# Mutating a nanobody against the ribosomal silencing factor RsfS

A lone tryptophan, the only one in this Bacillota RsfS, marked the site. It sat on a strand near acidic side chains, while other strands, a loop and a helical stretch offered a largely hydrophobic surface. All structures and binding outcomes here were predicted by computer rather than measured.

Target: MENVKLDLVKKMIDEKKGENISVYDVSTTSPICSFIVIATIMNGRQGKAIADELQIIQEKLNERVKHLEGTEKDNWILIDLGDIIVHLFTQEERNRVNLDELIERVHKND

Starting nanobody: QVQLQESGGGLVQPGGSLRLSCAASGTPISYSLLGWYRQAPGKERELVASIFFIWFEDYAESVEGRFTISRDNVKNTLYLQMNSLKPEDTAMYYCRDLRRNSWGQGTQVTVSS

Here is the predicted structure of the unmutated complex.
């Protein structure tokens, strides 16, 4: 993916006070997307606010959100923007699931 | 709420094959991080294989090359194909949906001559 959309996504997460933003370039290993973005949120309300802004970005690019999973009450919100998949976790949930480590292992050992 | 039900375990000779199934109900599992875990007698439950979406497959070193995880989103079912089974693969096998922190009840796999 060209980085304009990725930059917009990262900026929006930062502006909404998402923290510890990790970006994984999976374009050489994934048949489905180019980037996975993982960020820490304080709660589901913040996560939902970020998701709503990501939908606005998608609409401005004449694209749509392919999938949204999670509500303002959840500790893990997933937003599939097509070429970028965004995962928002509370810190505790991020530690429990540790998707960062899973992605890193796949890249290192492939 | 998701409910998970494993099946396909049994007694098999070393070198044999089994295919485990985990039928899910209550919600689609297509965007979930799914995994197979196992617990041998006297040991801690350990991750065997996990799948995220349709291409992120990860395996424990002890089973890589022999086990294959997959899923069928239409049937809402997770699979574990186990080939070249060894006695050390003997364990209770569980499926798990990490997003919902849900576990199945388990299915016993016993590899013995």
């Amino acid at each position: 993916m060209e980085n304009v959309k990725l930059d917009l996504v990262k900026k929006m997460i930062d502006e909404k006070k998402g923290e510890n933003i990790s970006v994984y370039d999976v374009s050489t290993t994934s048949p489905i997307c180019s980037f996975i973005v993982i960020a820490t949120i304080m709660n589901g309300r913040q996560g939902k606010a970020i998701a709503d802004e990501l939908q606005i970005i998608q609409e401005k690019l004449n694209e749509r959100v392919k999938h949204l999973e999670g509500t303002e009450k959840d500790n893990w919100i997933l937003i599939d923007l097509g070429d970028i998949i965004v995962h928002l976790f509370t810190q505790e949930e991020r530690n429990r699931v540790n998707l960062d480590e899973l992605i890193e292992r796949v890249h290192k050992n492939d | 709420q998701v409910q998970l039900q494993e099946s396909g375990g049994g007694l098999v000779q070393p070198g044999g094959s089994l295919r485990l199934s985990c039928a899910a109900s209550g919600t689609p599992i297509s965007y979930s991080l799914l995994g197979w875990y196992r617990q041998a007698p006297g040991k801690e439950r350990e991750l065997v294989a996990s799948i995220f979406f349709i291409w992120f497959e990860d395996y424990a070193e002890s089973v890589e090359g022999r086990f294959t995880i997959s899923r069928d989103n239409v049937k809402n079912t997770l699979y574990l194909q186990m080939n070249s089974l060894k006695p050390e693969d003997t364990a209770m096998y569980y499926c798990r949906d990490l997003r919902r922190n849900s576990w199945g009840q388990g299915t016993q796999v016993t590899v013995s001559s």

Numbering runs sequentially along each chain, without an antibody scheme. Names such as W76 refer to the target unless marked as the binder's, and mutated positions are always the binder's. Each variant was compared with the template, the best design up to that point.

## Y to F at position 31

Binder Y31, in CDR1, lay against H67, L78 and D80, hydrogen bonding to D80. With F there, the variant underperformed in silico and could not be placed reliably. Since F lacks only the hydroxyl, that hydrogen bond probably mattered.

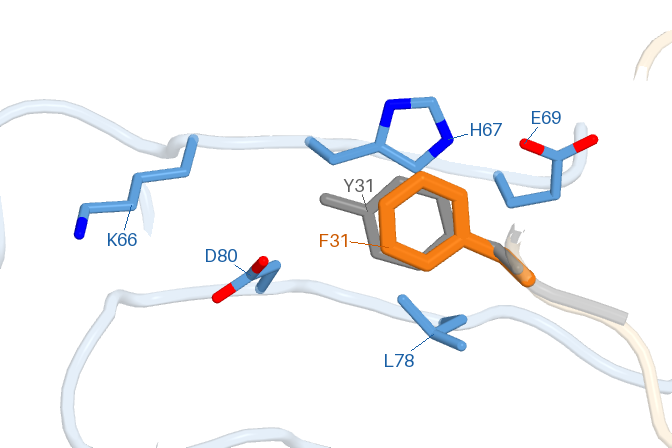
Y (gray) to F (orange) at position 31, with target H67, L78 and D80 in blue. The close-ups each come from a single predicted structure, whose polar contacts are dashed; the discussion ignores those that don't recur across predictions.

## F to Y at position 52, W to F at position 55

In CDR2, binder F52 touched H87 and L99, while binder W55 covered S30, P31 and I32. The pair was predicted to boost binding and became the template. The tyrosine added I36 and a hydrogen bond to H87, and the phenylalanine kept the loop contacts. The new bond may have helped, but neither mutation was tested alone.

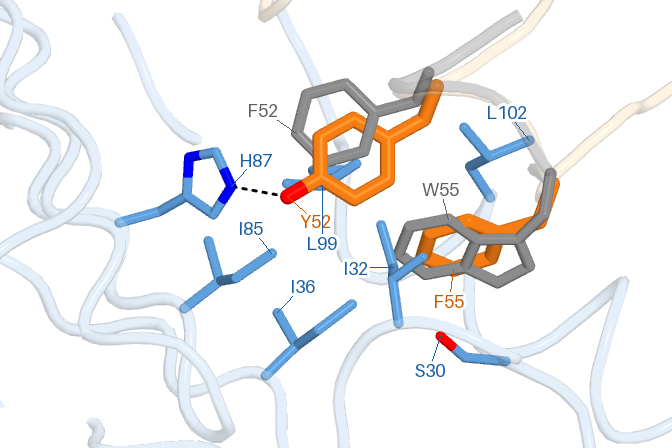
F to Y at 52 and W to F at 55, near target S30, I32, H87 and L99.

## F to L at position 55

Binder F55 rested on S30, P31 and I32. Leucine left predicted binding about level and was not kept. It lost P31 but held the other two, so an aromatic ring seemed dispensable on this loop.

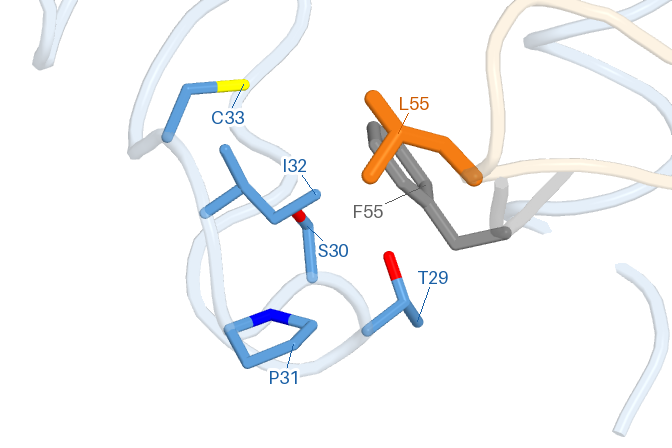
F to L at 55, beside target S30, P31 and I32.

## R to Y at position 99

Binder R99, in CDR3, formed a salt bridge with E69 and lay against W76, hydrogen bonding to its backbone. Tyrosine performed much the same in silico, so the template stood. Bonds to the backbones of E69, G70 and W76 perhaps offset losing the salt bridge and binder L98's contact with V97.

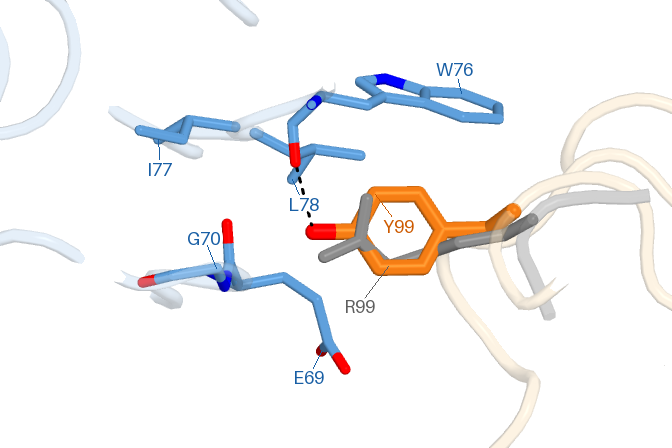
R to Y at 99, with target E69, G70 and W76.

## Y to E at position 31, Y to Q at position 52

These binder tyrosines hydrogen bonded to D80 and H87, respectively. Replacing both was predicted to diminish binding sharply, and no dependable pose emerged. Removing two rings while bringing a carboxylate toward D80 was the likely cost.

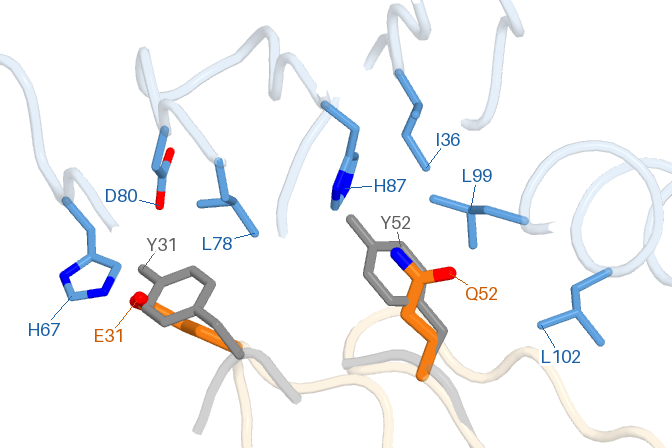
Y to E at 31 and Y to Q at 52, with target H67, D80, H87 and L99.

## Y to E at position 52

Binder Y52 sat among I36, H87 and L99. Glutamate roughly matched the template in silico and was not adopted. It touched only L102, and binder F55 left S30, but binder F53 gained L78 and binder I54 gained C33 and I36, possibly compensating.

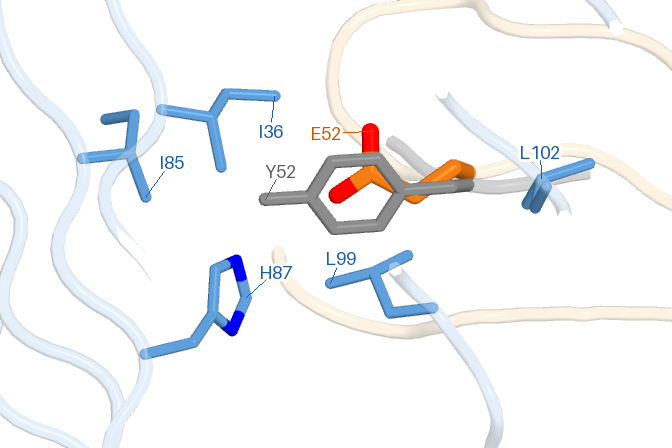
Y to E at 52, among target I36, H87, L99 and L102.

## Y to D at position 31, F to Y at position 56

Binder Y31 bonded to D80, and binder F56 nestled among V26, I36, I103 and V106. This variant underperformed in silico, with no trustworthy placement. An acid near D80 or a hydroxyl in a greasy patch could each have been responsible.

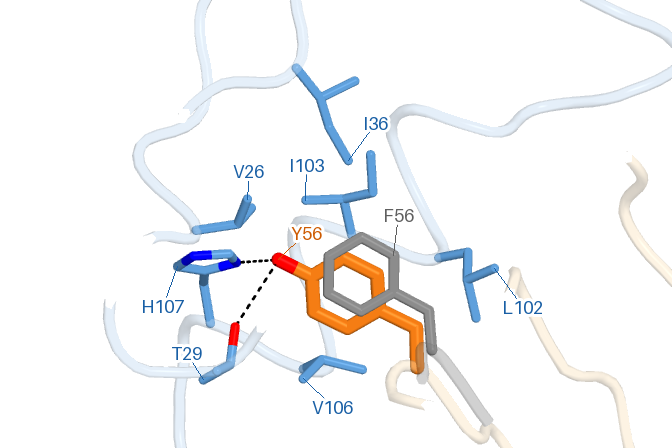
F to Y at 56, among target V26, I36, I103 and V106.

## I to D at position 54, N to D at position 101

Binder I54 only grazed I32, as binder N101 did the target's R96. With both aspartates, the variant outperformed the template in silico and replaced it. Binder D101 formed a salt bridge with target R96, whereas binder D54 found no stable partner. The bridge was the likelier explanation, though it was not isolated.

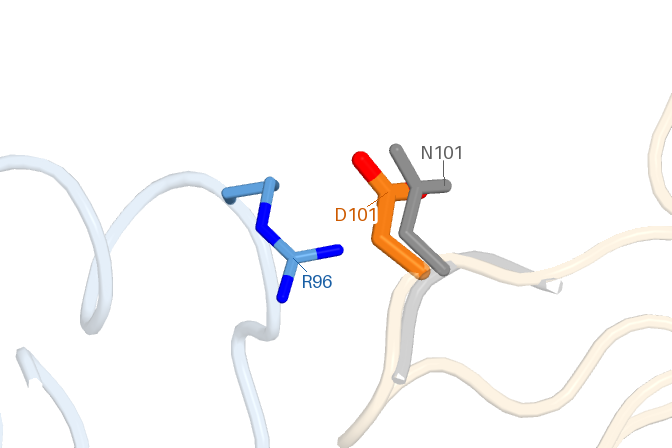
N to D at 101, beside target R96.

## R to I at position 99

Binder R99 still engaged E69 and W76. Isoleucine was predicted to boost binding and was carried forward. It packed against W76, F89 and V97, and its backbone bonded to target R96. In CDR1, binder T27 gained a hydrogen bond to E69 and binder P28 reached H67, while several CDR2 contacts shifted. A branched hydrophobe apparently suited this nonpolar corner.

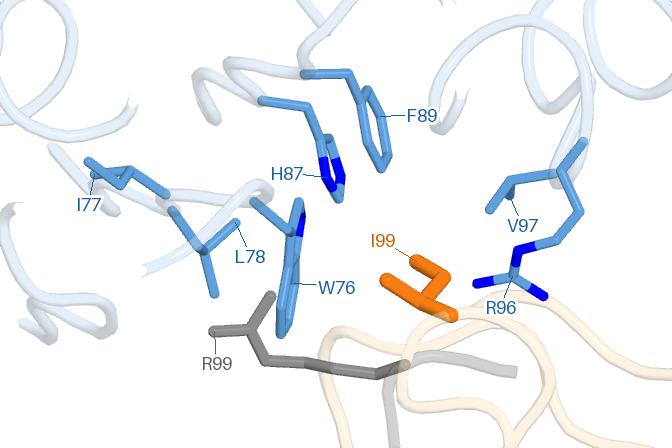
R to I at 99, with target W76, F89, R96 and V97.

## Y to M at position 52, F to L at position 53

Binder Y52 bonded to H87, and binder F53 contacted I36 and I85. The double mutation diminished predicted binding. Methionine reached L99 and I103 but not H87, leucine merely brushed I32 and I36, and binder F56 lost H107. Looser packing on the strands was a plausible cause.

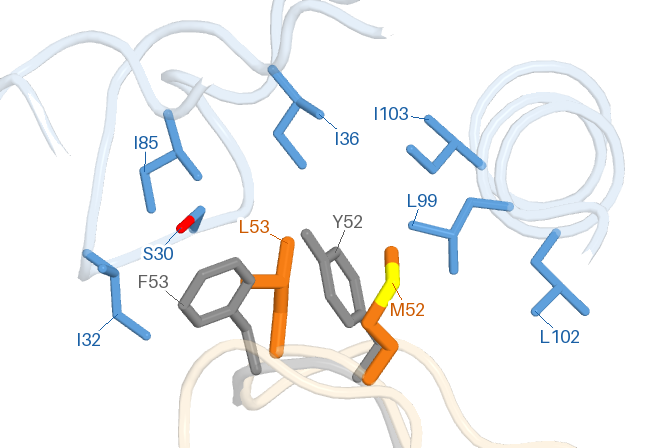
Y to M at 52 and F to L at 53, near target I36, I85, L99 and I103.

## S to H at position 32, F to P at position 56

Binder S32 had no consistent contact, whereas binder F56 touched V26, L102, I103, V106 and H107. The variant outperformed in silico and became the template.

Histidine hydrogen bonded to E69 and leaned on W76. Proline scarcely met the target, but binder F55 left S30 and now occupied much of the vacated hydrophobic patch, while binder D54 bonded to S30. Either the histidine or this CDR2 rearrangement could have supplied the gain.

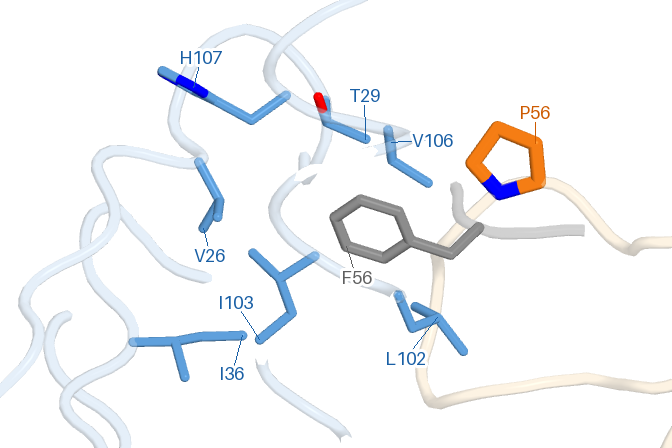
F to P at 56, with target V26, T29, L102 and V106.

## Y to K at position 52

Binder Y52 now touched L102 as well as H87 and L99. With lysine, the variant underperformed heavily in silico. Only the L102 contact survived, and the rings at binder positions 53 and 55 also lost contacts. The lysine lay near R105, so repulsion probably contributed, consistent with glutamate having been tolerated earlier.

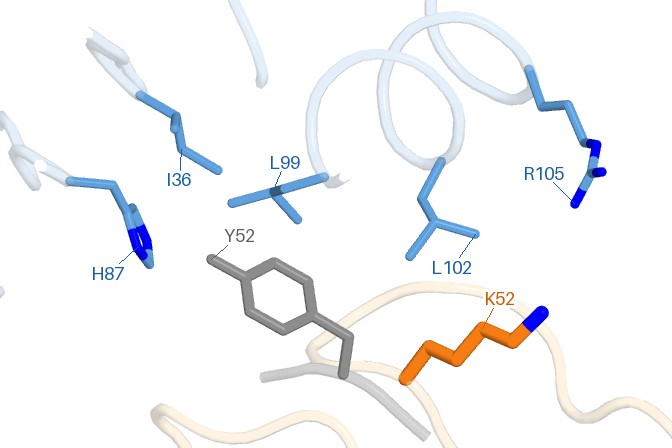
Y to K at 52, near target H87, L102 and R105.

## R to F at position 100

Binder R100 formed salt bridges with E69 and D74 and rested on W76. Phenylalanine was predicted to diminish binding. It only skimmed E69 and target R96, suggesting that this acidic patch needed a positive charge.

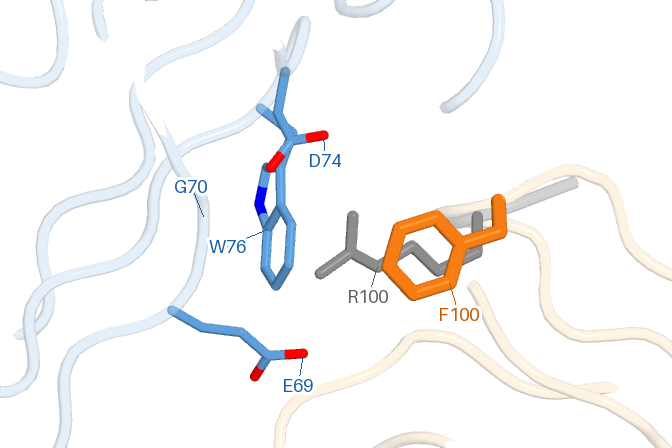
R to F at 100, with target E69, D74 and W76.

## Y to D at position 31

Binder Y31 still held H67, L78 and D80. Aspartate, this time alone, underperformed in silico. It kept L78 but sat close to D80, presumably repelling it, and binder D101 lost its salt bridge.

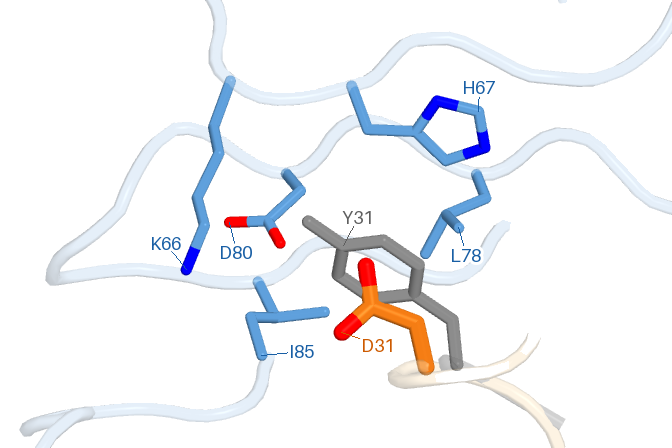
Y to D at 31, facing target H67, L78 and D80.

## Y to F at position 31, Y to Q at position 52

The two binder tyrosines supplied hydrogen bonds to D80 and H87. Predicted binding diminished greatly when both were changed. Phenylalanine shifted toward I32, C33 and I85, glutamine retained only L102, and binder F53 lost I32 and I85. Losing both bonds may have let the loops slip.

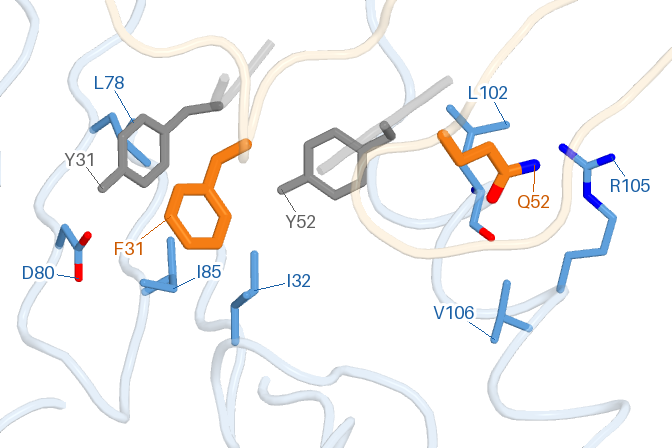
Y to F at 31 and Y to Q at 52, with target I32, D80, I85 and L102.

## F to L at position 53, R to K at position 100

Binder F53 touched I32 and I85, and binder R100 paired with E69 and D74. The variant was about level in silico and was not retained. Leucine made only glancing contacts, while lysine kept the E69 bridge and W76. Preserving the charge seemed sufficient, and the tolerated leucine hinted that methionine had caused the earlier loss at positions 52 and 53.

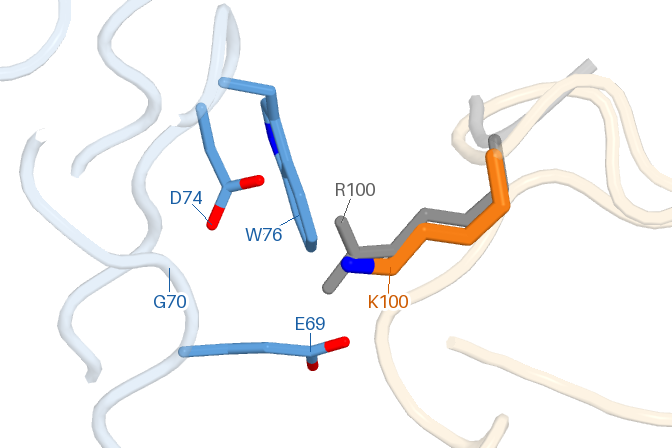
R to K at 100, beside target E69, D74 and W76.

## D to S at position 54, I to S at position 99

Binder D54 bonded to S30, and binder I99 engaged W76 and target R96. The two serines underperformed in silico. Both hydrogen bonds disappeared, along with binder R100's bridge to D74, although the W76 contact persisted. Either smaller side chain might have loosened the fit.

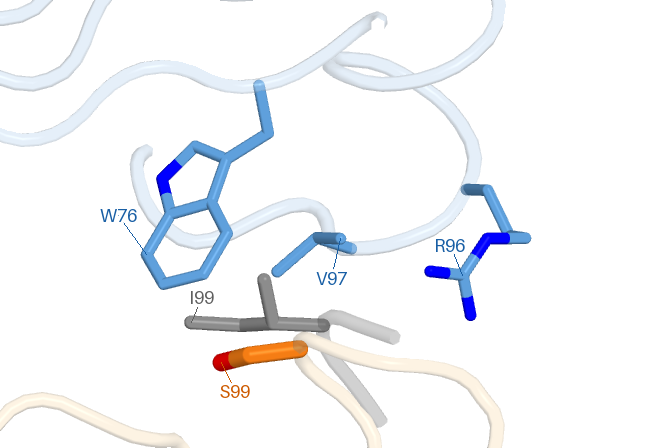
I to S at 99, with target W76, R96 and V97.

## The final design and what RsfS favored

The best design arose when the mutations at 32 and 56 joined those kept earlier. Carrying binder H32, Y52, D54, F55, P56, I99 and D101, it far outperformed the start in silico, with a confidently modelled interface.

Final nanobody: QVQLQESGGGLVQPGGSLRLSCAASGTPISYHLLGWYRQAPGKERELVASIYFDFPEDYAESVEGRFTISRDNVKNTLYLQMNSLKPEDTAMYYCRDLIRDSWGQGTQVTVSS

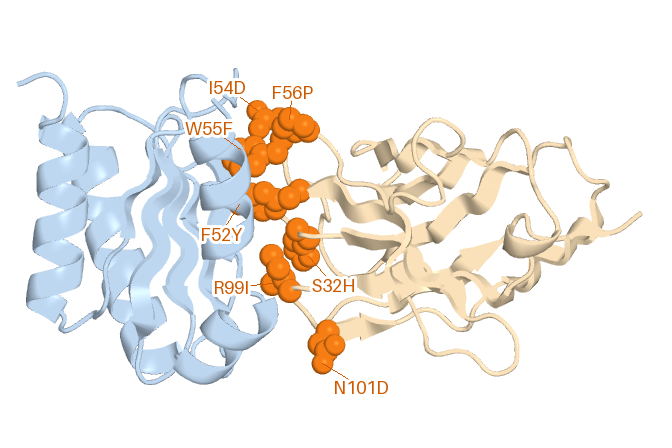
The final complex, with the target pale blue, the binder pale orange and mutated side chains as orange spheres.

The predictions favored tyrosine at binder position 31, offering a ring to H67 and L78 and a hydroxyl to D80. Tyrosine at 52 similarly suited H87, although glutamate was tolerated on an earlier template. Around W76, they favored isoleucine at 99 and a positive side chain at 100.

Histidine at 32 facing E69, aspartates at 54 and 101 facing S30 and target R96, and phenylalanine at 55 covering the hydrophobic helix beside proline at 56 completed the picture. Each arrived in a pair, so their individual worth remained uncertain.

The predictions disfavored an acid or a missing hydroxyl at 31, lysine at 52 near R105, phenylalanine at 100, serines at 54 and 99 together, and replacing both tyrosines at once.